Mutating a minibinder against ApaG

The target is the Burkholderiaceae protein ApaG.

Target sequence: MRRAPRSPGASHTGCGRQAHRSECETESRRAQAPSGKPSGLPRFDRARAVRRFFRNGTTMSQYQFSVSAQTRYLPEQSNPERRQYAFAYTLTIRNTGQVPAQLIARHWVITDSENQVQEVKGLGVVGHQPLLQPGEQFEYTSWAVIETPQGAMRGSYFCVAEDGERFEAPVPEFALEMPRTLH

Starting minibinder: MSEVAIVVIIFLVQAIDKMDPLAFKFKDEGGGEEEKQKTLKIFEEILEKFKERAAKYVSKKEDDEKKKEEFYKIIDEMADRLYNIHKNVLDN

Here is the predicted structure of the unmutated complex.
Amino acid sequence: MRRAPRSPGASHTGCGRQAHRSECETESRRAQAPSGKPSGLPRFDRARAVRRFFRNGTTMSQYQFSVSAQTRYLPEQSNPERRQYAFAYTLTIRNTGQVPAQLIARHWVITDSENQVQEVKGLGVVGHQPLLQPGEQFEYTSWAVIETPQGAMRGSYFCVAEDGERFEAPVPEFALEMPRTLH
Amino acid sequence: MSEVAIVVIIFLVQAIDKMDPLAFKFKDEGGGEEEKQKTLKIFEEILEKFKERAAKYVSKKEDDEKKKEEFYKIIDEMADRLYNIHKNVLDN
């Protein structure tokens, strides 16, 4: 079954080493909009968002998370004789939109090389529903088991912005591959 | 990530896989307060088992006392987070 935990405070190895970078990561938080904010950003000041879309002549998505993935085969959690091939996957999720938004749920489609499909819908990611400010990111590790040494995952996260707008963040397909012995 | 951390993640995911369908079923069927309390008790039972399994594995496999203490704290925090996320779904 497929999920990575993200532990808050104690950030231990199981949740990705010291998840602080994922929850408090500032390197991606900078607002790139040169927004002349008409007012501060109260929790629900939605009127300013419309003006920011067109200020620089460049339209930017207001509601957007970008997702990248890295995978790793887990030989000690696998049993090829029983058709069990386990993989860890680490997802990095960044709010590349302009509005703070919370990840609420996930949807996975996992396909093996014999065209068997597993569909997973669940709440949060490894016990977290991160609220990400523009530019912030969250990183977590989970795991999946498939019946073949190669397969793929794809999916989406269901998110809700602070202004109530609902959106989906797509996770482009990524491979689950057992390494060759020569590698 | 260490082998101990991976196994703790596996136990966590197993707990999540049991809790998610119960929360969705409650939401879909529009359960009342009595069914909500029964579901919360089942969540507590699932999470106590997760904490027991994870802590026992850490105690057996991790040699560093500082790392053990960190794992125990994280296991408790994970359980609390899972409970709250799933309870919030039932409270909606």

All structures and outcomes here are computed predictions, and none has been confirmed by experiment.

1. The first design makes the binder mutations A5L/F24D, both in helix 1. Ala5 has no steady target contact, while Phe24 rests against the target's Lys121, Gly122 and Leu123. The change seems to hurt predicted binding badly, so the starting sequence remains the current lead. No reliable bound arrangement emerges. Trading a packed aromatic ring for a short, charged group is a plausible cause, though the two mutations are not tested separately.

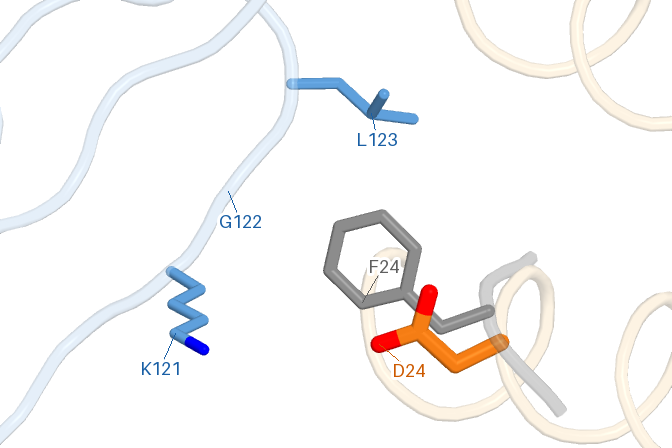
F24D, overlaid on the earlier pose beside target Lys121, Gly122 and Leu123, with the old side chain gray, the new one orange and target residues blue. Dashes in these pictures mark polar contacts in a single prediction; the text follows the consensus of the predictions, so the two can differ.

2. I9L alters a helix 1 isoleucine that touches the target's Ala4. With this mutation, the predicted verdict for binding is severe impairment, and Ile9 stays. The binder shifts, and Leu9 meets target Ser142 instead. Since the two side chains are the same size, their different branching probably matters.

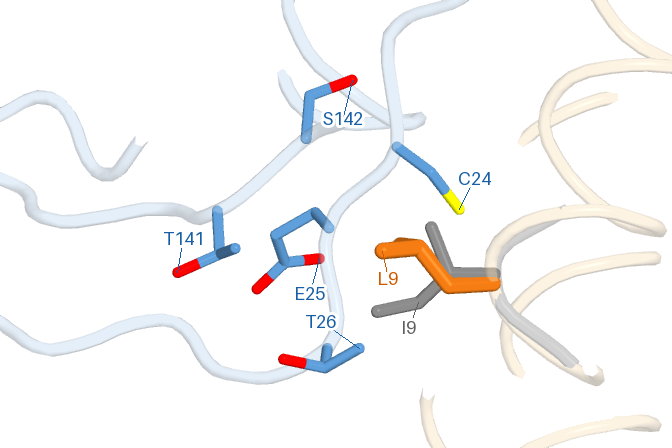
I9L, with target Cys24, Glu25, Thr26, Thr141 and Ser142.

3. I6R/L82F changes Ile6 in helix 1, which contacts target Leu74, and Leu82 in helix 3, which lies against target Gly127. The predicted binding verdict: much worse, and both are dropped. The binder cannot be placed with confidence. Arginine may be unwelcome beside a leucine, phenylalanine may crowd the glycine's loop, or both.

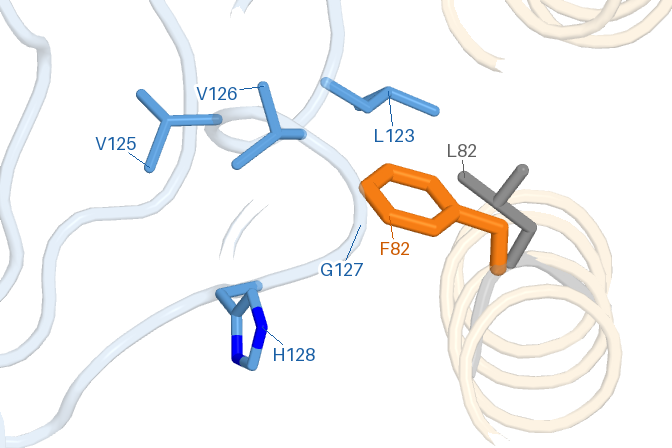
L82F, overlaid on the earlier pose near target Val126, Gly127 and His128.

4. D17Q replaces a helix 1 aspartate that has no consistent partner on the target. It appears highly detrimental to predicted binding and is set aside. The pose shifts and Gln17 finds no steady partner either, so the contacts do not explain the loss.

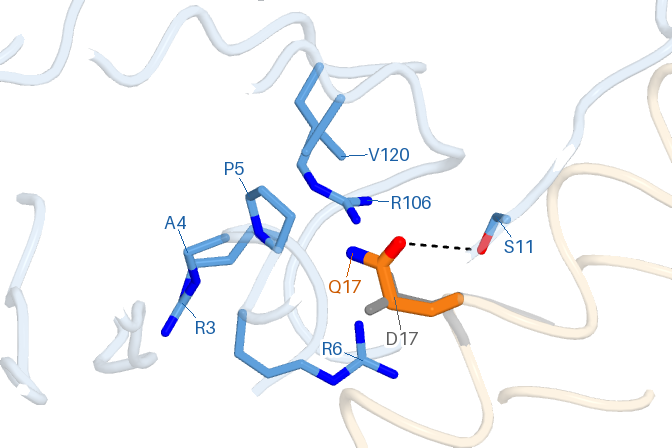
D17Q, with target residues including Arg3, Arg6, Ser11 and Arg106.

5. R81M swaps out a helix 3 arginine that both hydrogen-bonds to and leans on target His128. Under R81M, predicted affinity goes down sharply, so Arg81 stays. No dependable pose is found. Methionine is also long and flexible but lacks arginine's charge and hydrogen-bond donors, suggesting that the polar tip matters.

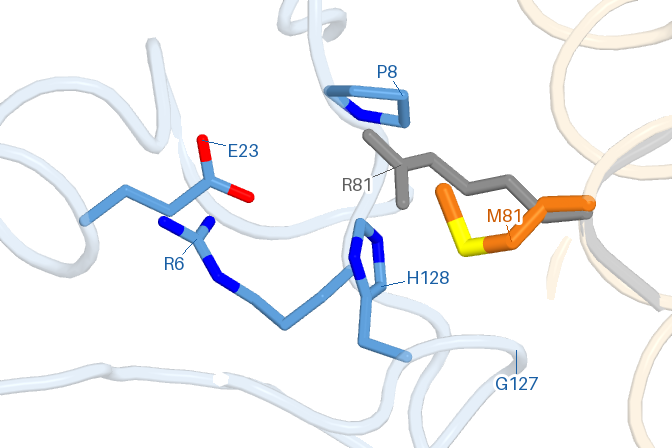
R81M, overlaid on the earlier pose near target Gly127 and His128.

6. L82H changes only the binder leucine lying against target Gly127. The change seems to hurt modelled binding greatly and is discarded. The complex loses any convincing arrangement. Glycine leaves its backbone exposed, and a rigid, polar ring may fit poorly against it.

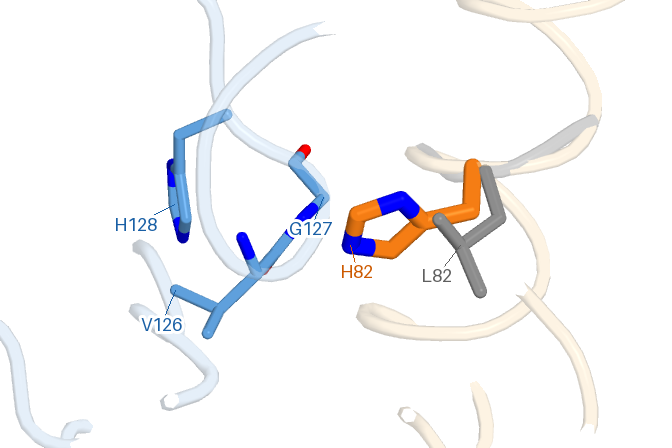
L82H, overlaid on the earlier pose near target Val126, Gly127 and His128.

7. D17G removes the side chain of binder Asp17, which lacks a steady target contact. If it is introduced, the forecast is much weaker binding, so the lead is unchanged. In a shifted pose, Gly17 grazes target Gln18 and binder Arg81 gains contact with target Gly127. Glycine can destabilize a helix, but helix-friendly glutamine also fares badly, so aspartate's own charge or shape may be what counts.

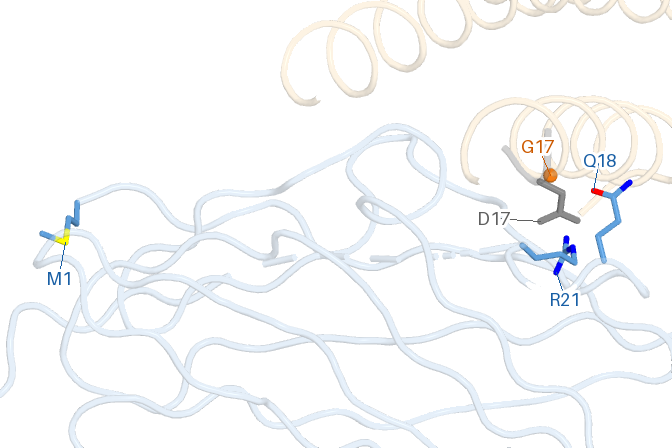
D17G, with target Met1, Gln18 and Arg21.

8. I10M alters a helix 1 residue nestled against target Gln77 and Trp143. The predicted binding verdict: steady, and the lead keeps Ile10. Met10 reaches the same partners from a different pose, which suggests that either hydrophobic side chain can cover this patch.

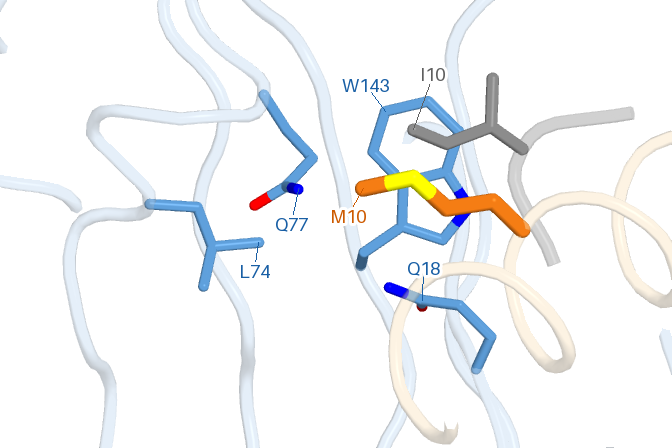
I10M, with target Gln18, Leu74, Gln77 and Trp143.

9. I74S puts serine in place of a helix 3 isoleucine with no regular target contact. It appears beneficial to predicted binding, and this design becomes the current lead. The binder shifts, and Ser74 just brushes target Gln18. So faint a contact hardly explains the gain, which may instead come from shedding a bulky hydrophobic group.

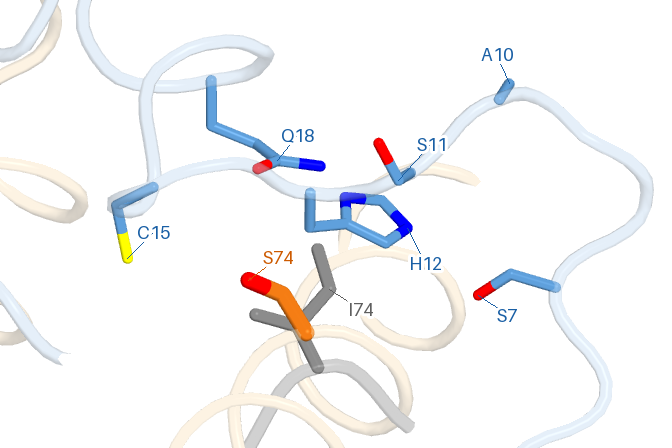
I74S, with target residues including Ser11, His12, Cys15 and Gln18.

10. F24D/E77Y replaces the binder ring that covers target Lys121, Gly122 and Leu123, along with a helix 3 glutamate that has no steady target partner. Under this pair, computed affinity falls steeply, and neither is kept. Again there is no trustworthy pose. Both designs containing F24D fare alike, casting suspicion on it without isolating it.

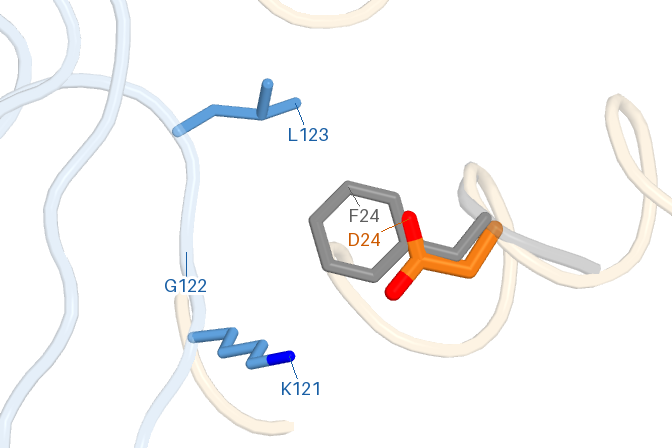
F24D, overlaid on the earlier pose beside target Lys121, Gly122 and Leu123.

11. V89Y enlarges a helix 3 valine that touches target Leu123. The change seems to help predicted binding and joins I74S in the current lead. Tyr89 still contacts Leu123 as the pose shifts, and its broad ring probably covers that leucine better than valine can.

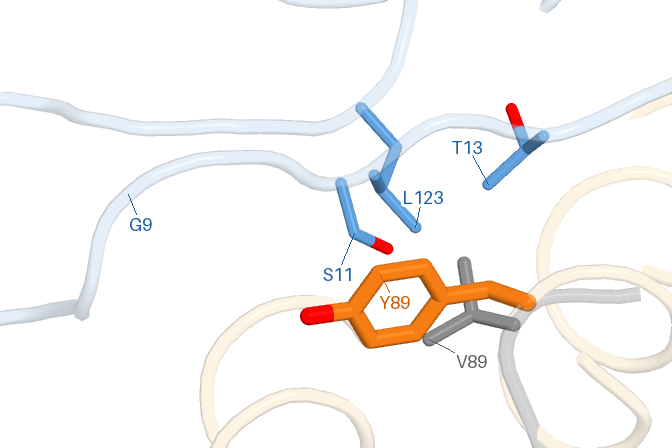
V89Y, with target Gly9, Ser11, Thr13 and Leu123.

12. Y89H exchanges that tyrosine, resting on target Leu123, for histidine. With this mutation, the expected verdict for binding is heavy impairment, so Tyr89 stays. His89 still meets Leu123, but the binder moves. Its Glu3 loses a hydrogen bond to target Gln77 and its packing against target Glu76, while sitting near the latter's like charge. Histidine may be too polar for a spot that accepts valine and tyrosine.

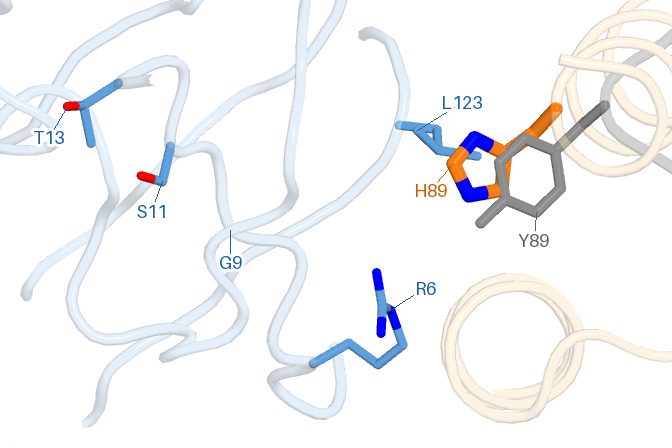
Y89H, with target Arg6, Gly9, Ser11, Thr13 and Leu123.

13. L12I reshapes a helix 1 leucine that presses on target Val126. The computed binding verdict: about the same, and Leu12 remains. In a different pose, Ile12 only skims Val126, so snug packing here may not be essential.

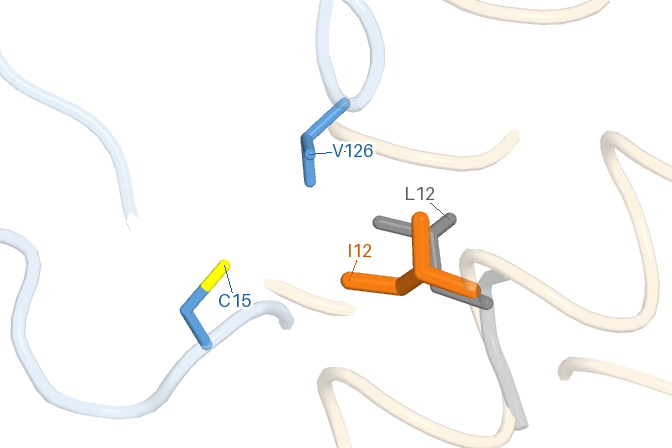
L12I, with target Cys15 and Val126.

14. S74A removes the hydroxyl from binder Ser74, which touches target Ser22 in the current lead. It appears inconsequential for predicted binding and is not adopted. The binder sits differently, with Ala74 grazing target Gln18. This suggests that the advantage over isoleucine lies in small size more than in hydrogen bonding.

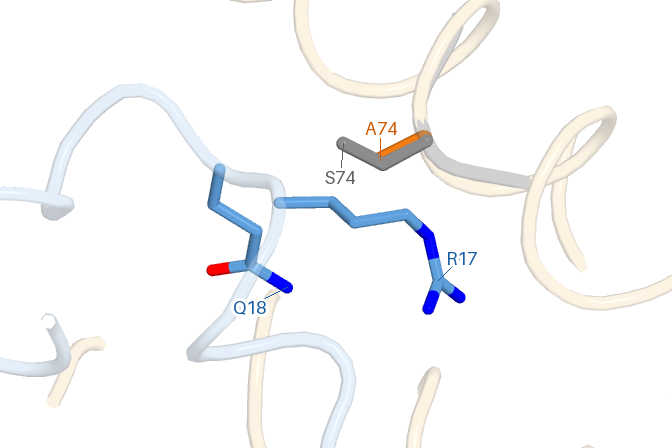
S74A, with target Arg17 and Gln18.

15. E70Q neutralizes a helix 3 glutamate that makes no lasting target contact. Under E70Q, predicted affinity holds steady, and the lead stands. Gln70 is equally unengaged, although a shift puts binder Glu3 near the like-charged target Glu76. The charge at position 70 probably matters little to the interface.

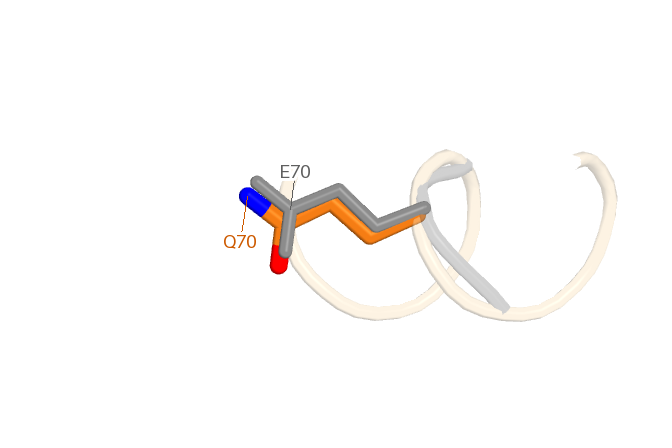
E70Q, with no target residue close enough to draw.

16. I6L/L82T changes the binder isoleucine on target Leu74 and the binder leucine on target Gly127. The pair seems to help predicted binding, and both enter the current lead. In a different pose, Leu6 keeps hold of Leu74, while Thr82 only just reaches Gly127. Leucine preserves the hydrophobic match, and a smaller residue at 82 may give the target's loop room, but neither mutation can be credited alone.

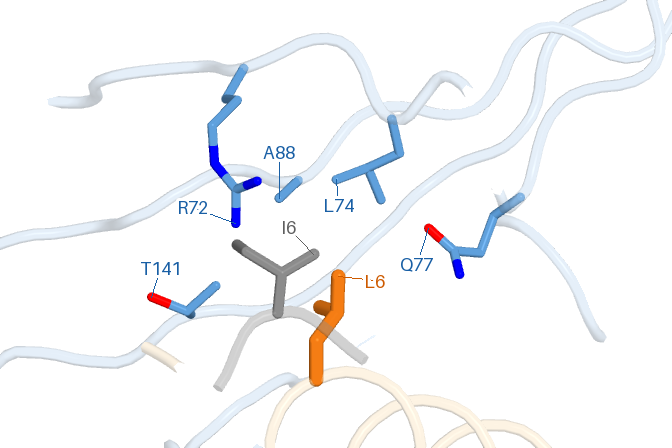
I6L, with target Arg72, Leu74, Gln77, Ala88 and Thr141.

17. S74A/I85M alters binder Ser74, now without a steady target contact, and Ile85 in helix 3, which lies along target Gly127, His128 and Gln129. If both are introduced, binding is expected to stay about the same, so the lead is retained. The pose shifts, Met85 trades His128 for target Leu123, and binder Gln14 picks up target Trp143, while Ala74 stays unengaged. These gains and losses may roughly cancel.

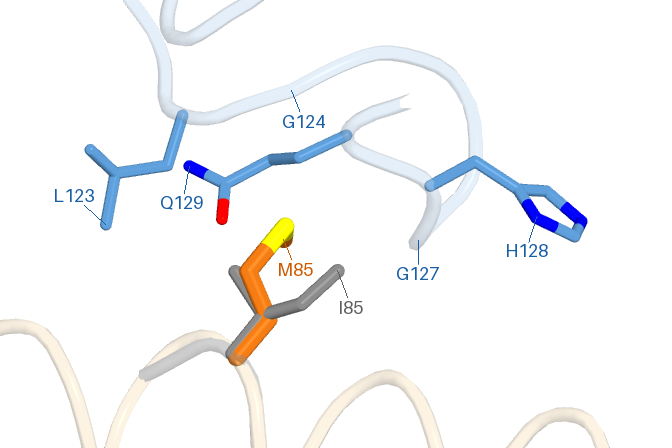
I85M, with target Leu123, Gly124, Gly127, His128 and Gln129.

The best overall is design 16, carrying I6L/I74S/L82T/V89Y. Its predicted binding is far better than that of the starting sequence, and its interface is modelled with confidence.

Final sequence: MSEVALVVIIFLVQAIDKMDPLAFKFKDEGGGEEEKQKTLKIFEEILEKFKERAAKYVSKKEDDEKKKEEFYKSIDEMADRTYNIHKNYLDN

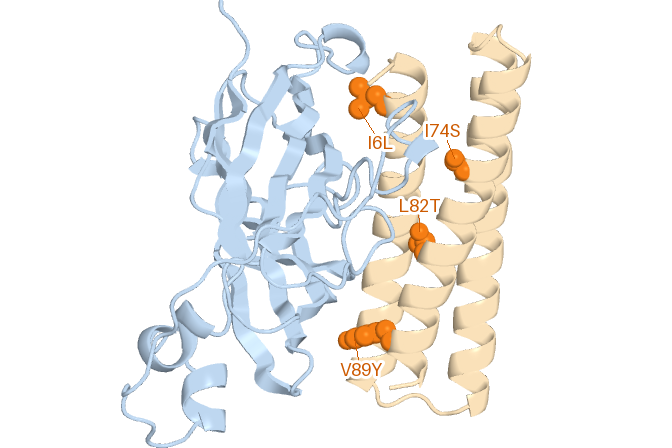
The final complex, with the target pale blue, the binder pale orange and the side chains that differ from the start as orange spheres.

So what does ApaG want from a binder? Along helix 1, the predictions favor a hydrophobic face: Leu6 on target Leu74, Ile10 and Val13 on target Trp143, Leu12 and Ile16 on target Val126, and Phe24 across the target strand from Lys121 to Leu123. Methionine at 10 and isoleucine at 12 are tolerated. Two binder aspartates add polar contacts. Asp20, never varied here, forms a salt bridge with target Arg106 and a hydrogen bond to the backbone of target Leu123. Asp17 hydrogen-bonds to the backbone of target Ser11 in the final model.

On helix 3, the predictions favor Arg81 for hydrogen bonds to target Gly127 and His128, isoleucine or methionine at 85 against the same loop, and Tyr89 joining His86 on target Leu123. They also favor a small residue at binder position 74 and, at least alongside Leu6, threonine at 82.

They argue against glutamine or glycine at binder position 17, leucine at 9, methionine at 81, and histidine at 82 or 89. Aspartate at 24, arginine at 6 and phenylalanine at 82 also look risky, though that evidence comes only from paired mutations.